Nanobody substitutions against a DUF6504 domain-containing protein

Target, a DUF6504 domain-containing protein from Bacillota: MTKFVDKRVEVRCDGKNAPLAFRWNGRWAPVNRILEIWKDTGAWWDGEAEKTFYRLETSAGGLYELYLDNADQTWFLYRIYD

Starting nanobody: EVQLVESGGGVVQPGGSLRLSCAASGFTSDDYFDYWYRQAAGIERELIASIGSEDVTFYVDSVKGRFTISRDNSENTMYLQMNSLRAEDTGLYYCAREVFTPDDDDPNPATSETYWGQGTLVTVSS

Co-folded model of the target and the binder:
């Protein structure tokens, strides 16, 4: 089952802006590996900025998608795979 | 009052090793990430290694395989083991601690404050 979330989260990155950990449920979830990276322009006709998506696996084995909103450099948890 | 104090810097020949220590005191939160930065003359301070929750580590490419960050929580001390040192490793080395304070209403976004040590000088010279 997958769950669409799309909520602001805090992320800490390496020097190449790749996520090392994100904050969810009051805890840091360390990233074990990044599985896929892609960009999406979204609703550009409504002024929505480009987003960079990361599908990743956490150290606990969970699968998640984060995105970085390039307009203001804020991070969101987009999807949880359960 | 919170404090970070680096030690272990010095002069070493190329190929040598040093172990830096960062002693933390006065911190009451256990929700933090620890970092080592270095600054060569005329250059901005750069991140070189970090250790976060569950002791997950990160290293920049220039030090990967040569440097090891570690933490002894019982001594409130973080370490940087530096092996195979090179002239380009010369600089002022700082430890830093980023302490997180979650929002009362939403625990996922968090504010943070970063605390810095004074720096310890590492010189790699023949």
């Amino acid at each position: 089952m997958t769950k669409f979330v799309d909520k602001r989260v805090e992320v800490r990155c390496d020097g190449k802006n790749a996520p090392l950990a994100f904050r969810w449920n009051g805890r840091w979830a360390p990233v074990n590996r990044i599985l896929e990276i892609w960009k999406d322009t979204g609703a550009w006709w409504d002024g929505e900025a480009e987003k960079t998506f990361y599908r990743l696996e956490t150290s606990a084995g969970g699968l998640y998608e984060l995105y970085l909103d390039n307009a203001d450099q804020t991070w969101f948890l987009y999807r949880i795979y359960d | 009052e919170v404090q970070l104090v680096e030690s272990g810097g010095g002069v070493v020949q190329p190929g040598g090793s040093l172990r830096l220590s960062c002693a933390a005191s006065g911190f009451t939160s256990d929700d933090y990430f620890d970092y080592w930065y270095r600054q060569a003359a005329g250059i901005e301070r750069e991140l070189i290694a970090s250790i976060g929750s569950e002791d997950v580590t990160f290293y920049v490419d220039s030090v990967k395989g040569r440097f090891t960050i570690s933490r002894d929580n019982s001594e409130n001390t973080m370490y940087l083991q530096m092996n195979s040192l090179r002239a380009e490793d010369t600089g002022l080395y700082y430890c830093a601690r980023e302490v997180f304070t979650p929002d009362d209403d939403d625990p996922n976004p968090a504010t943070s404050e970063t605390y810095w040590g004074q720096g310890t000088l590492v010189t790699v010279s023949s």

The site spans target strands and loops, where Arg8, Arg12 and Arg23 lie among Leu20, Trp24, Trp28 and Pro30. All three of the binder's complementarity-determining regions (CDRs) reach it. Numbering is sequential along each chain and follows no antibody scheme.

The structures and binding effects here all come from computation, not measurement. Every substitution is in the binder, and each variant is built on and compared with the working design, the best so far.

1. Problem: Binder Phe100, in CDR3, rests against target Arg12 and Trp28. Evaluate the effect of p.Phe100Ile on affinity. Solution: Predicted affinity decreases, and the starting design stays. No reliable bound structure emerges, but a flat ring probably suits the arginine and tryptophan better than a branched chain does.

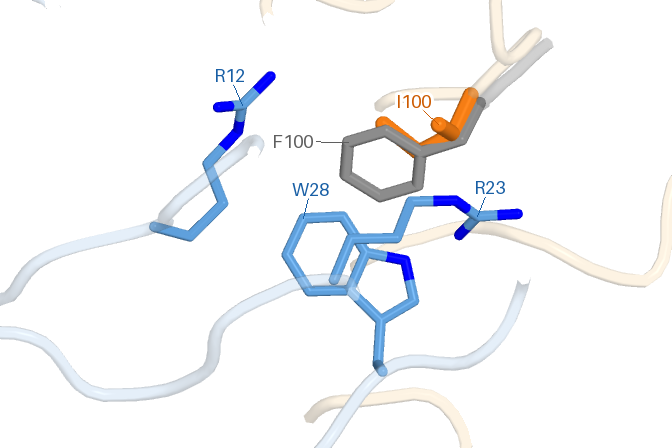
Close-up of p.Phe100Ile laid onto the earlier pose, with the old side chain gray, the new one orange, and target Arg12, Arg23 and Trp28 blue. These views use one predicted model apiece and draw its polar contacts as dashes; the text follows the consensus of the predictions, so the two can differ.

2. Problem: Binder Phe58, in CDR2, touches target Asp14 and Leu20. Assess whether p.Phe58Tyr is likely to gain or lose affinity. Solution: It is predicted to gain affinity and becomes the working design. Tyrosine keeps both contacts and hydrogen-bonds to the target's Gly15 backbone, while binder Glu98 stops packing against target Arg12. The added hydroxyl may help in this setting by giving the ring a polar tip.

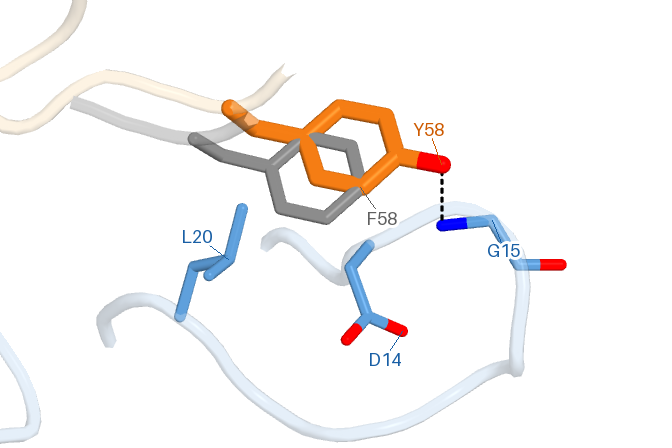
Close-up of p.Phe58Tyr with target Asp14, Gly15 and Leu20.

3. Problem: Binder Phe33, in CDR1, meets target Arg12 and Trp28. In CDR2, Glu54 touches target Pro30, and Tyr58 contacts target Asp14, Gly15 and Leu20. Would a variant with p.Phe33Tyr, p.Glu54Gln and p.Tyr58Lys bind less well than the working design? Solution: Yes, far less well by prediction. It cannot be placed confidently on the target, and no single substitution can be blamed.

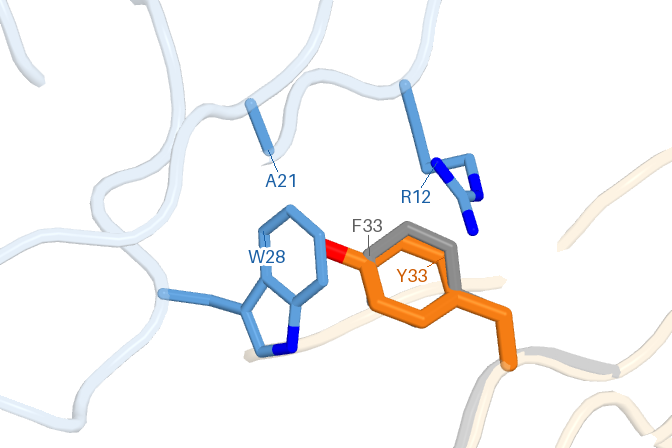
Overlay of p.Phe33Tyr on the earlier pose, with target Arg12, Ala21 and Trp28.

4. Problem: Binder Asn108, in CDR3, lies against target Trp24 and hydrogen-bonds to the backbone of target Asn25 and Gly26. Describe how the p.Asn108Tyr variant binds compared with the working design. Solution: It is modelled to bind far more weakly, with no dependable pose. A bulky ring probably cannot reproduce the small amide's hydrogen bonds to this loop.

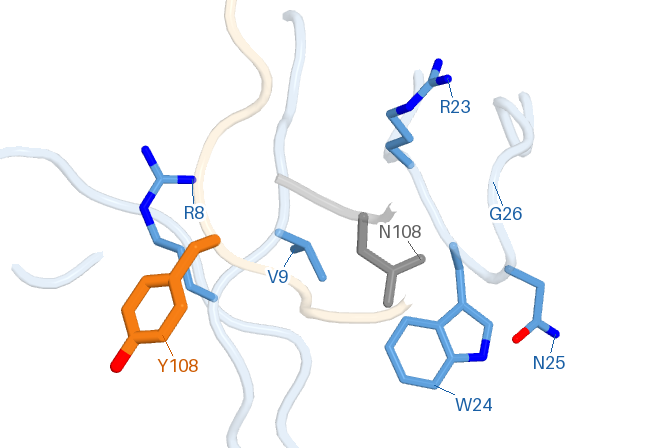
Overlay of p.Asn108Tyr on the earlier pose, near target Trp24, Asn25 and Gly26.

5. Problem: Binder Asn108 has the same contacts with target Trp24, Asn25 and Gly26. True or false: p.Asn108Gly would favor binding. Solution: False; it is predicted to disfavor binding strongly, and the pose is uncertain. Since removing the side chain is also costly, asparagine's own shape and hydrogen bonding appear to matter.

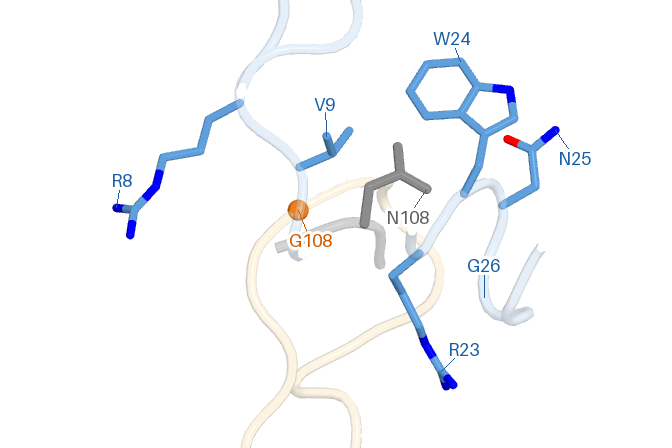
Close-up of p.Asn108Gly near target Trp24, Asn25 and Gly26.

6. Problem: Binder Pro107, in CDR3, touches target Gly26, and its backbone hydrogen-bonds to target Arg23. Could p.Pro107Asn cost the binder some of its grip? Solution: Yes, the predicted grip loosens greatly. No trustworthy pose results. Proline restricts the backbone and may hold CDR3 in a shape that fits the target.

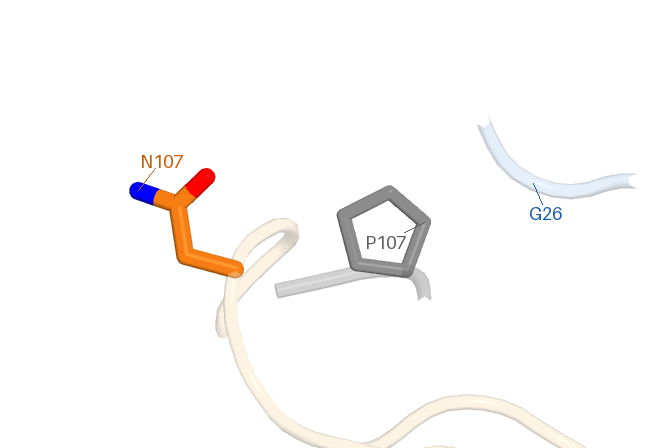
Overlay of p.Pro107Asn on the earlier pose, beside target Gly26.

7. Problem: Binder Pro109, in CDR3, leans on target Arg8. Evaluate the effect of p.Pro109Trp on affinity. Solution: Computed affinity increases, and this becomes the working design. Tryptophan covers target Arg8, Val9 and Glu10, and that wider reach plausibly helps. Among other shifts, binder Pro107 gains a backbone hydrogen bond with target Gly26, while binder Asn108 loses its bond to that residue and binder Asp31 its bond to target Trp28.

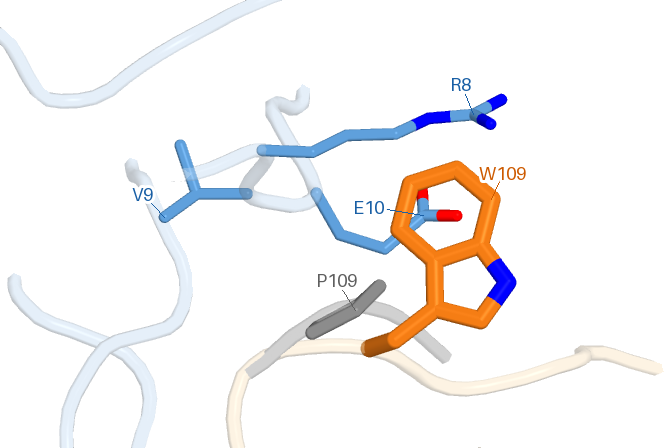
Close-up of p.Pro109Trp with target Arg8, Val9 and Glu10.

8. Problem: Binder Ser53, in CDR2, grazes target Trp28 and Pro30. In CDR3, Pro102 just reaches target Arg23, and binder Ala110 sits against that arginine. Assess whether a variant with p.Ser53Thr, p.Pro102Asp and p.Ala110Val is likely to gain or lose affinity. Solution: It is expected to lose much affinity, and its placement is unresolved. Crowding at position 110 or a looser CDR3 could contribute, but the effects cannot be separated.

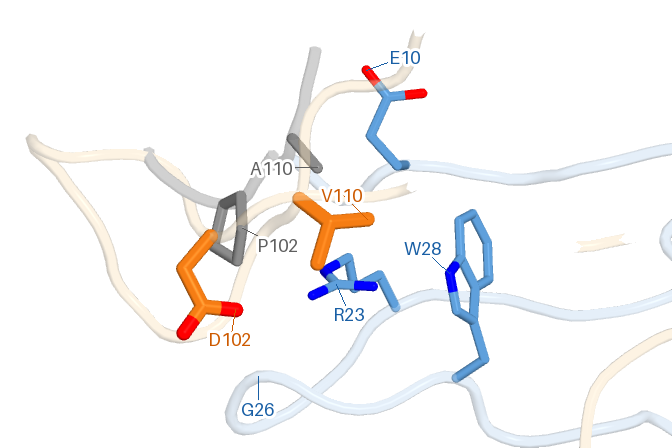
Overlay of p.Ala110Val and p.Pro102Asp on the earlier pose, with target Glu10, Arg23, Gly26 and Trp28.

9. Problem: Binder Ser53 skims target Trp28 and Pro30, binder Trp109 covers target Arg8, Val9 and Glu10, and Thr114 in CDR3 makes no lasting contact. Would a variant with p.Ser53Pro, p.Trp109Leu and p.Thr114Lys bind less well? Solution: No, it is predicted to bind better, and all three substitutions enter the working design. Pro53 settles against target Trp28, Leu109 retains target Arg8 and Val9, and Lys114 finds no steady partner. Binder Asp31 regains its hydrogen bond to target Trp28, while binder Pro107 loses its bond with target Gly26. A closer fit around the target's Trp28 may help, though no substitution earns individual credit.

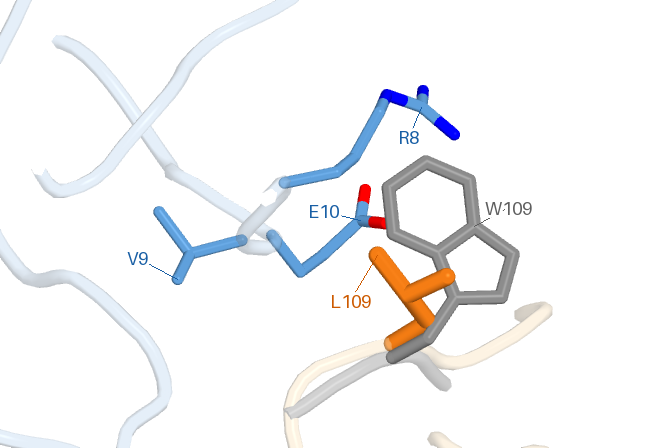
Close-up of p.Trp109Leu with target Arg8, Val9 and Glu10.

10. Problem: Binder Phe33 lies against target Arg12 and Trp28. Describe how the p.Phe33Arg variant binds compared with the working design. Solution: It binds far more weakly in the prediction, without a reliable pose. Losing the ring and bringing a positive charge near target Arg12 are both plausible causes.

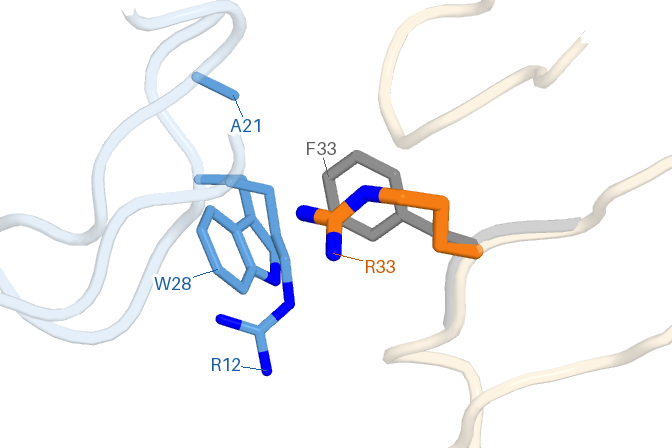
Overlay of p.Phe33Arg on the earlier pose, with target Arg12, Ala21 and Trp28.

11. Problem: Binder Asp106, in CDR3, brushes target Arg8. True or false: p.Asp106Gly would favor binding. Solution: False; it is computed to disfavor binding strongly, leaving no clear pose. So slight a contact does not explain the loss. Aspartate may offer general attraction to the arginine-rich site, or glycine may make the loop too flexible.

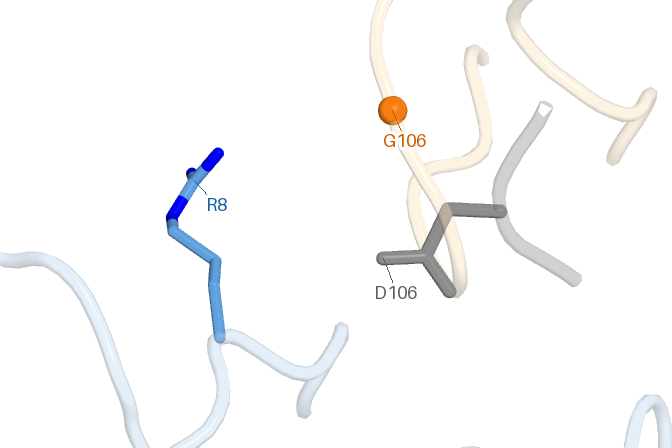
Overlay of p.Asp106Gly on the earlier pose, beside target Arg8.

12. Problem: Binder Tyr58 now touches target Asp14, Gly15 and Leu20, and hydrogen-bonds to that glycine's backbone. Could p.Tyr58Val cost the binder some of its grip? Solution: No, the modelled grip stays about as before, and the working design keeps Tyr58. Valine loses target Gly15 but retains the other two partners, while binder Phe33 picks up target Ala21. Neither the ring nor its hydrogen bond seems essential here.

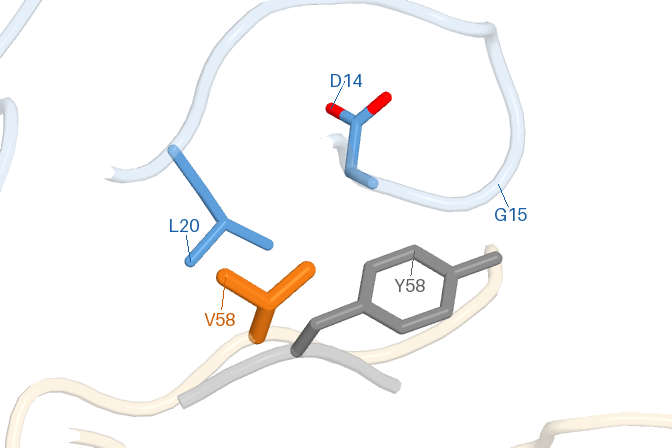
Close-up of p.Tyr58Val with target Asp14, Gly15 and Leu20.

13. Problem: Binder Tyr58 again starts in contact with target Asp14, Gly15 and Leu20. Evaluate the effect of p.Tyr58Arg on affinity. Solution: There is no discernible effect on predicted affinity, so Tyr58 stays. Arginine touches target Asp14 and Leu20 and hydrogen-bonds to the backbone of target Val31 instead. Binder Phe33 and Pro107 also add contacts. This position appears to accept quite different side chains.

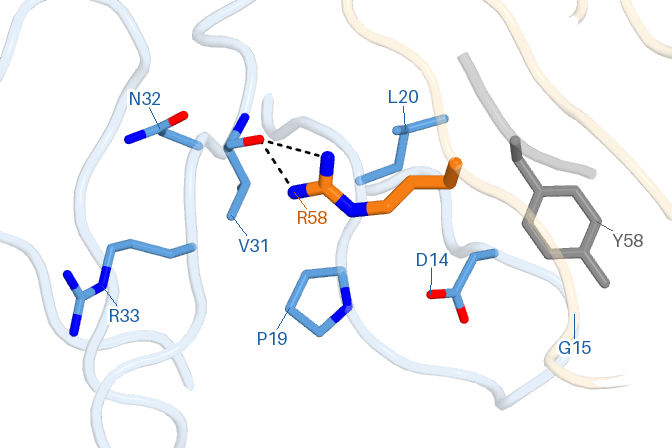
Close-up of p.Tyr58Arg near target Asp14, Gly15, Leu20 and Val31.

14. Problem: Binder Ala110 sits against target Arg23. Assess whether p.Ala110Tyr is likely to gain or lose affinity. Solution: It is predicted to lose a great deal. Tyrosine contacts target Glu10, Arg23 and Trp28 and hydrogen-bonds to target Arg12. However, binder Asp31 loses its hydrogen bond to target Trp28, and binder Asn108 loses its contact with target Val9 and its backbone bond with target Glu10. The ring seems to displace interactions worth more than those it adds.

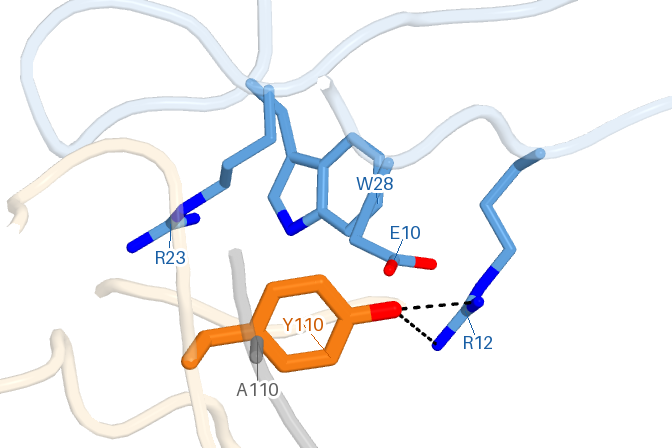
Close-up of p.Ala110Tyr with target Glu10, Arg12, Arg23 and Trp28.

15. Problem: Binder Leu109 rests on target Arg8 and Val9. Would the p.Leu109Pro variant bind less well than the working design? Solution: Yes, it is expected to bind far less well. Proline reaches only target Arg8. Leucine and tryptophan have each outranked it and both reach target Val9, suggesting that this contact matters, although proline's backbone constraint could also contribute.

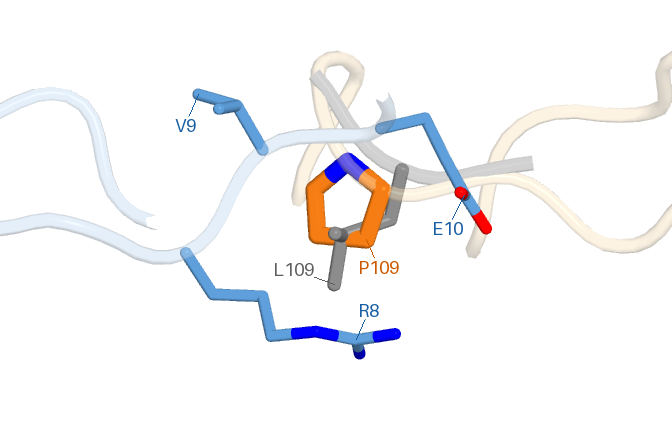
Close-up of p.Leu109Pro with target Arg8, Val9 and Glu10.

16. Problem: Binder Phe33 meets target Arg12 and Trp28; binder Asn108 engages target Val9, Glu10, Trp24 and Asn25; binder Leu109 touches target Arg8 and Val9. Describe how a variant with p.Phe33Asp, p.Asn108Leu and p.Leu109Asp binds compared with the working design. Solution: It is modelled to bind far more weakly, in no well-defined position. Any attraction between the aspartates and target arginines apparently fails to offset lost packing and hydrogen bonding, but each substitution's share is unknown.

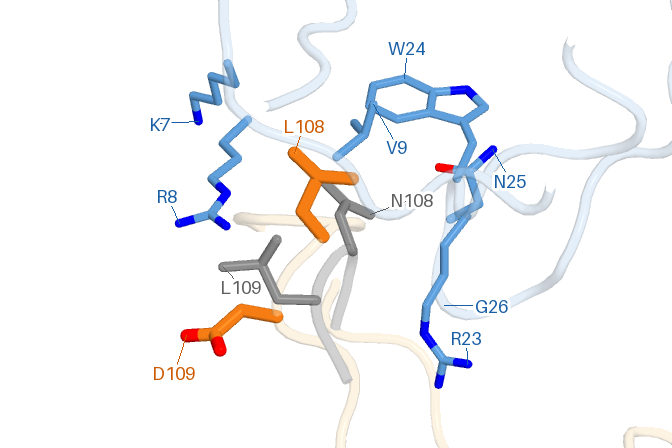
Close-up of p.Asn108Leu and p.Leu109Asp near target Arg8, Val9, Trp24 and Asn25.

17. Problem: Binder Pro53 touches target Trp28, binder Asp106 grazes target Arg8, and binder Leu109 meets target Arg8 and Val9. True or false: combining p.Pro53Val, p.Asp106Gly and p.Leu109Gln would favor binding. Solution: False; predicted binding is strongly disfavored, and the pose is unreliable. Since p.Asp106Gly was very costly alone, it may suffice to explain this, and the other two cannot be judged.

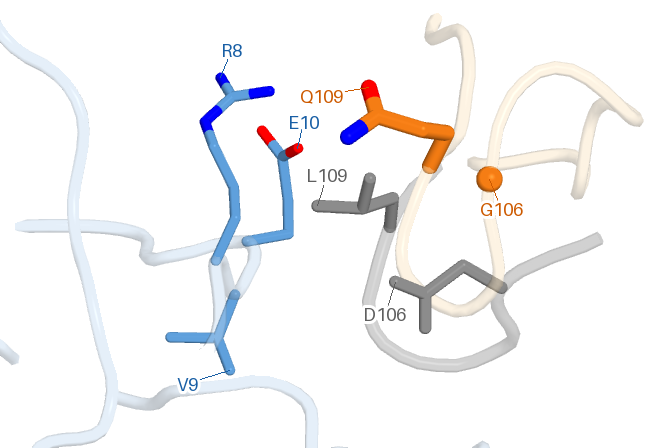
Overlay of p.Leu109Gln and p.Asp106Gly on the earlier pose, with target Arg8, Val9 and Glu10.

18. Problem: In CDR2, Pro53 touches target Trp28 and Val56 touches target Pro30, while binder Phe100 lies against target Arg12 and Trp28. Could p.Pro53Phe, p.Val56Met and p.Phe100Leu together cost the binder some of its grip? Solution: Yes, the computed grip loosens sharply, with no convincing bound structure. Losing the ring at position 100 probably contributes, as with isoleucine, though the larger CDR2 side chains may also crowd the interface.

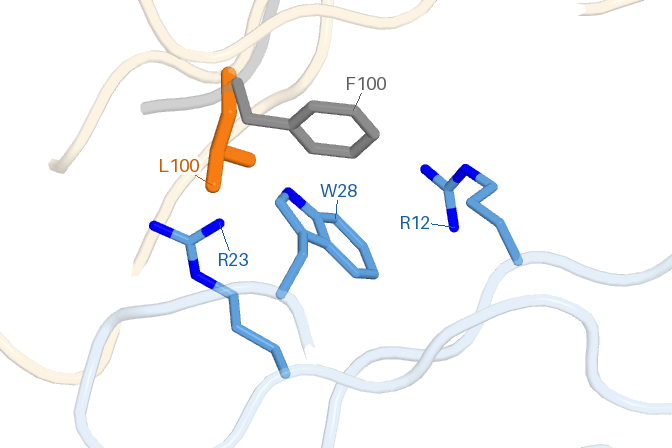
Overlay of p.Phe100Leu on the earlier pose, with target Arg12, Arg23 and Trp28.

19. Problem: Binder Phe100 contacts target Arg12 and Trp28. Evaluate the effect of p.Phe100Gly on affinity. Solution: Predicted affinity decreases, so Phe100 stays. Glycine hardly reaches target Arg12 and misses target Trp28. Among more distant changes, binder Tyr58 moves its hydrogen bond from target Gly15 to Asp14, and binder Asp61 loses a salt bridge with target Lys16. The missing ring is again the likely cause.

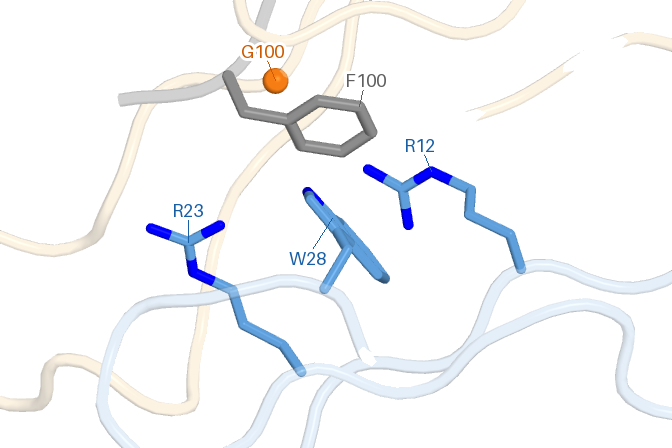
Close-up of p.Phe100Gly with target Arg12, Arg23 and Trp28.

The best design overall is variant 9: EVQLVESGGGVVQPGGSLRLSCAASGFTSDDYFDYWYRQAAGIERELIASIGPEDVTYYVDSVKGRFTISRDNSENTMYLQMNSLRAEDTGLYYCAREVFTPDDDDPNLATSEKYWGQGTLVTVSS

It differs from the start by p.Ser53Pro, p.Phe58Tyr, p.Pro109Leu and p.Thr114Lys. It is predicted to bind far better than the start, with moderate confidence in the modelled interface.

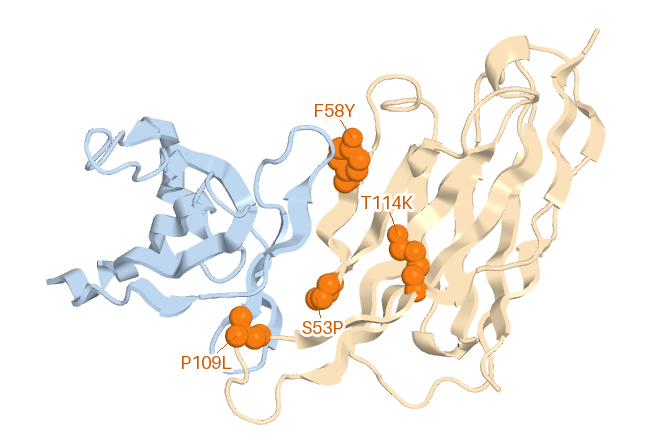
The final complex, with the target pale blue, the binder pale orange and side chains that differ from the start as orange spheres.

The predictions favor a binder that sets phenylalanines at positions 33 and 100 against target Arg12 and Trp28. Around them, binder Asp31, Asp61 and Glu98 form salt bridges with target Arg23, Lys16 and Arg12 respectively, though these were never varied. In CDR3, the preferred residues are aspartate at 106, proline at 107, a hydrogen-bonding asparagine at 108, a hydrophobic side chain at 109 that reaches target Val9, and a small alanine at 110. Binder position 58 is more forgiving, with tyrosine, valine and arginine about equal against target Asp14 and Leu20. Binder Pro53 and Lys114 are supported only as part of a combination.

The predictions argue against removing the ring at binder position 100, putting arginine at 33, glycine at 106 or proline at 109, replacing Pro107 or Asn108, or adding bulk at 110, even when that bulk brings new contacts.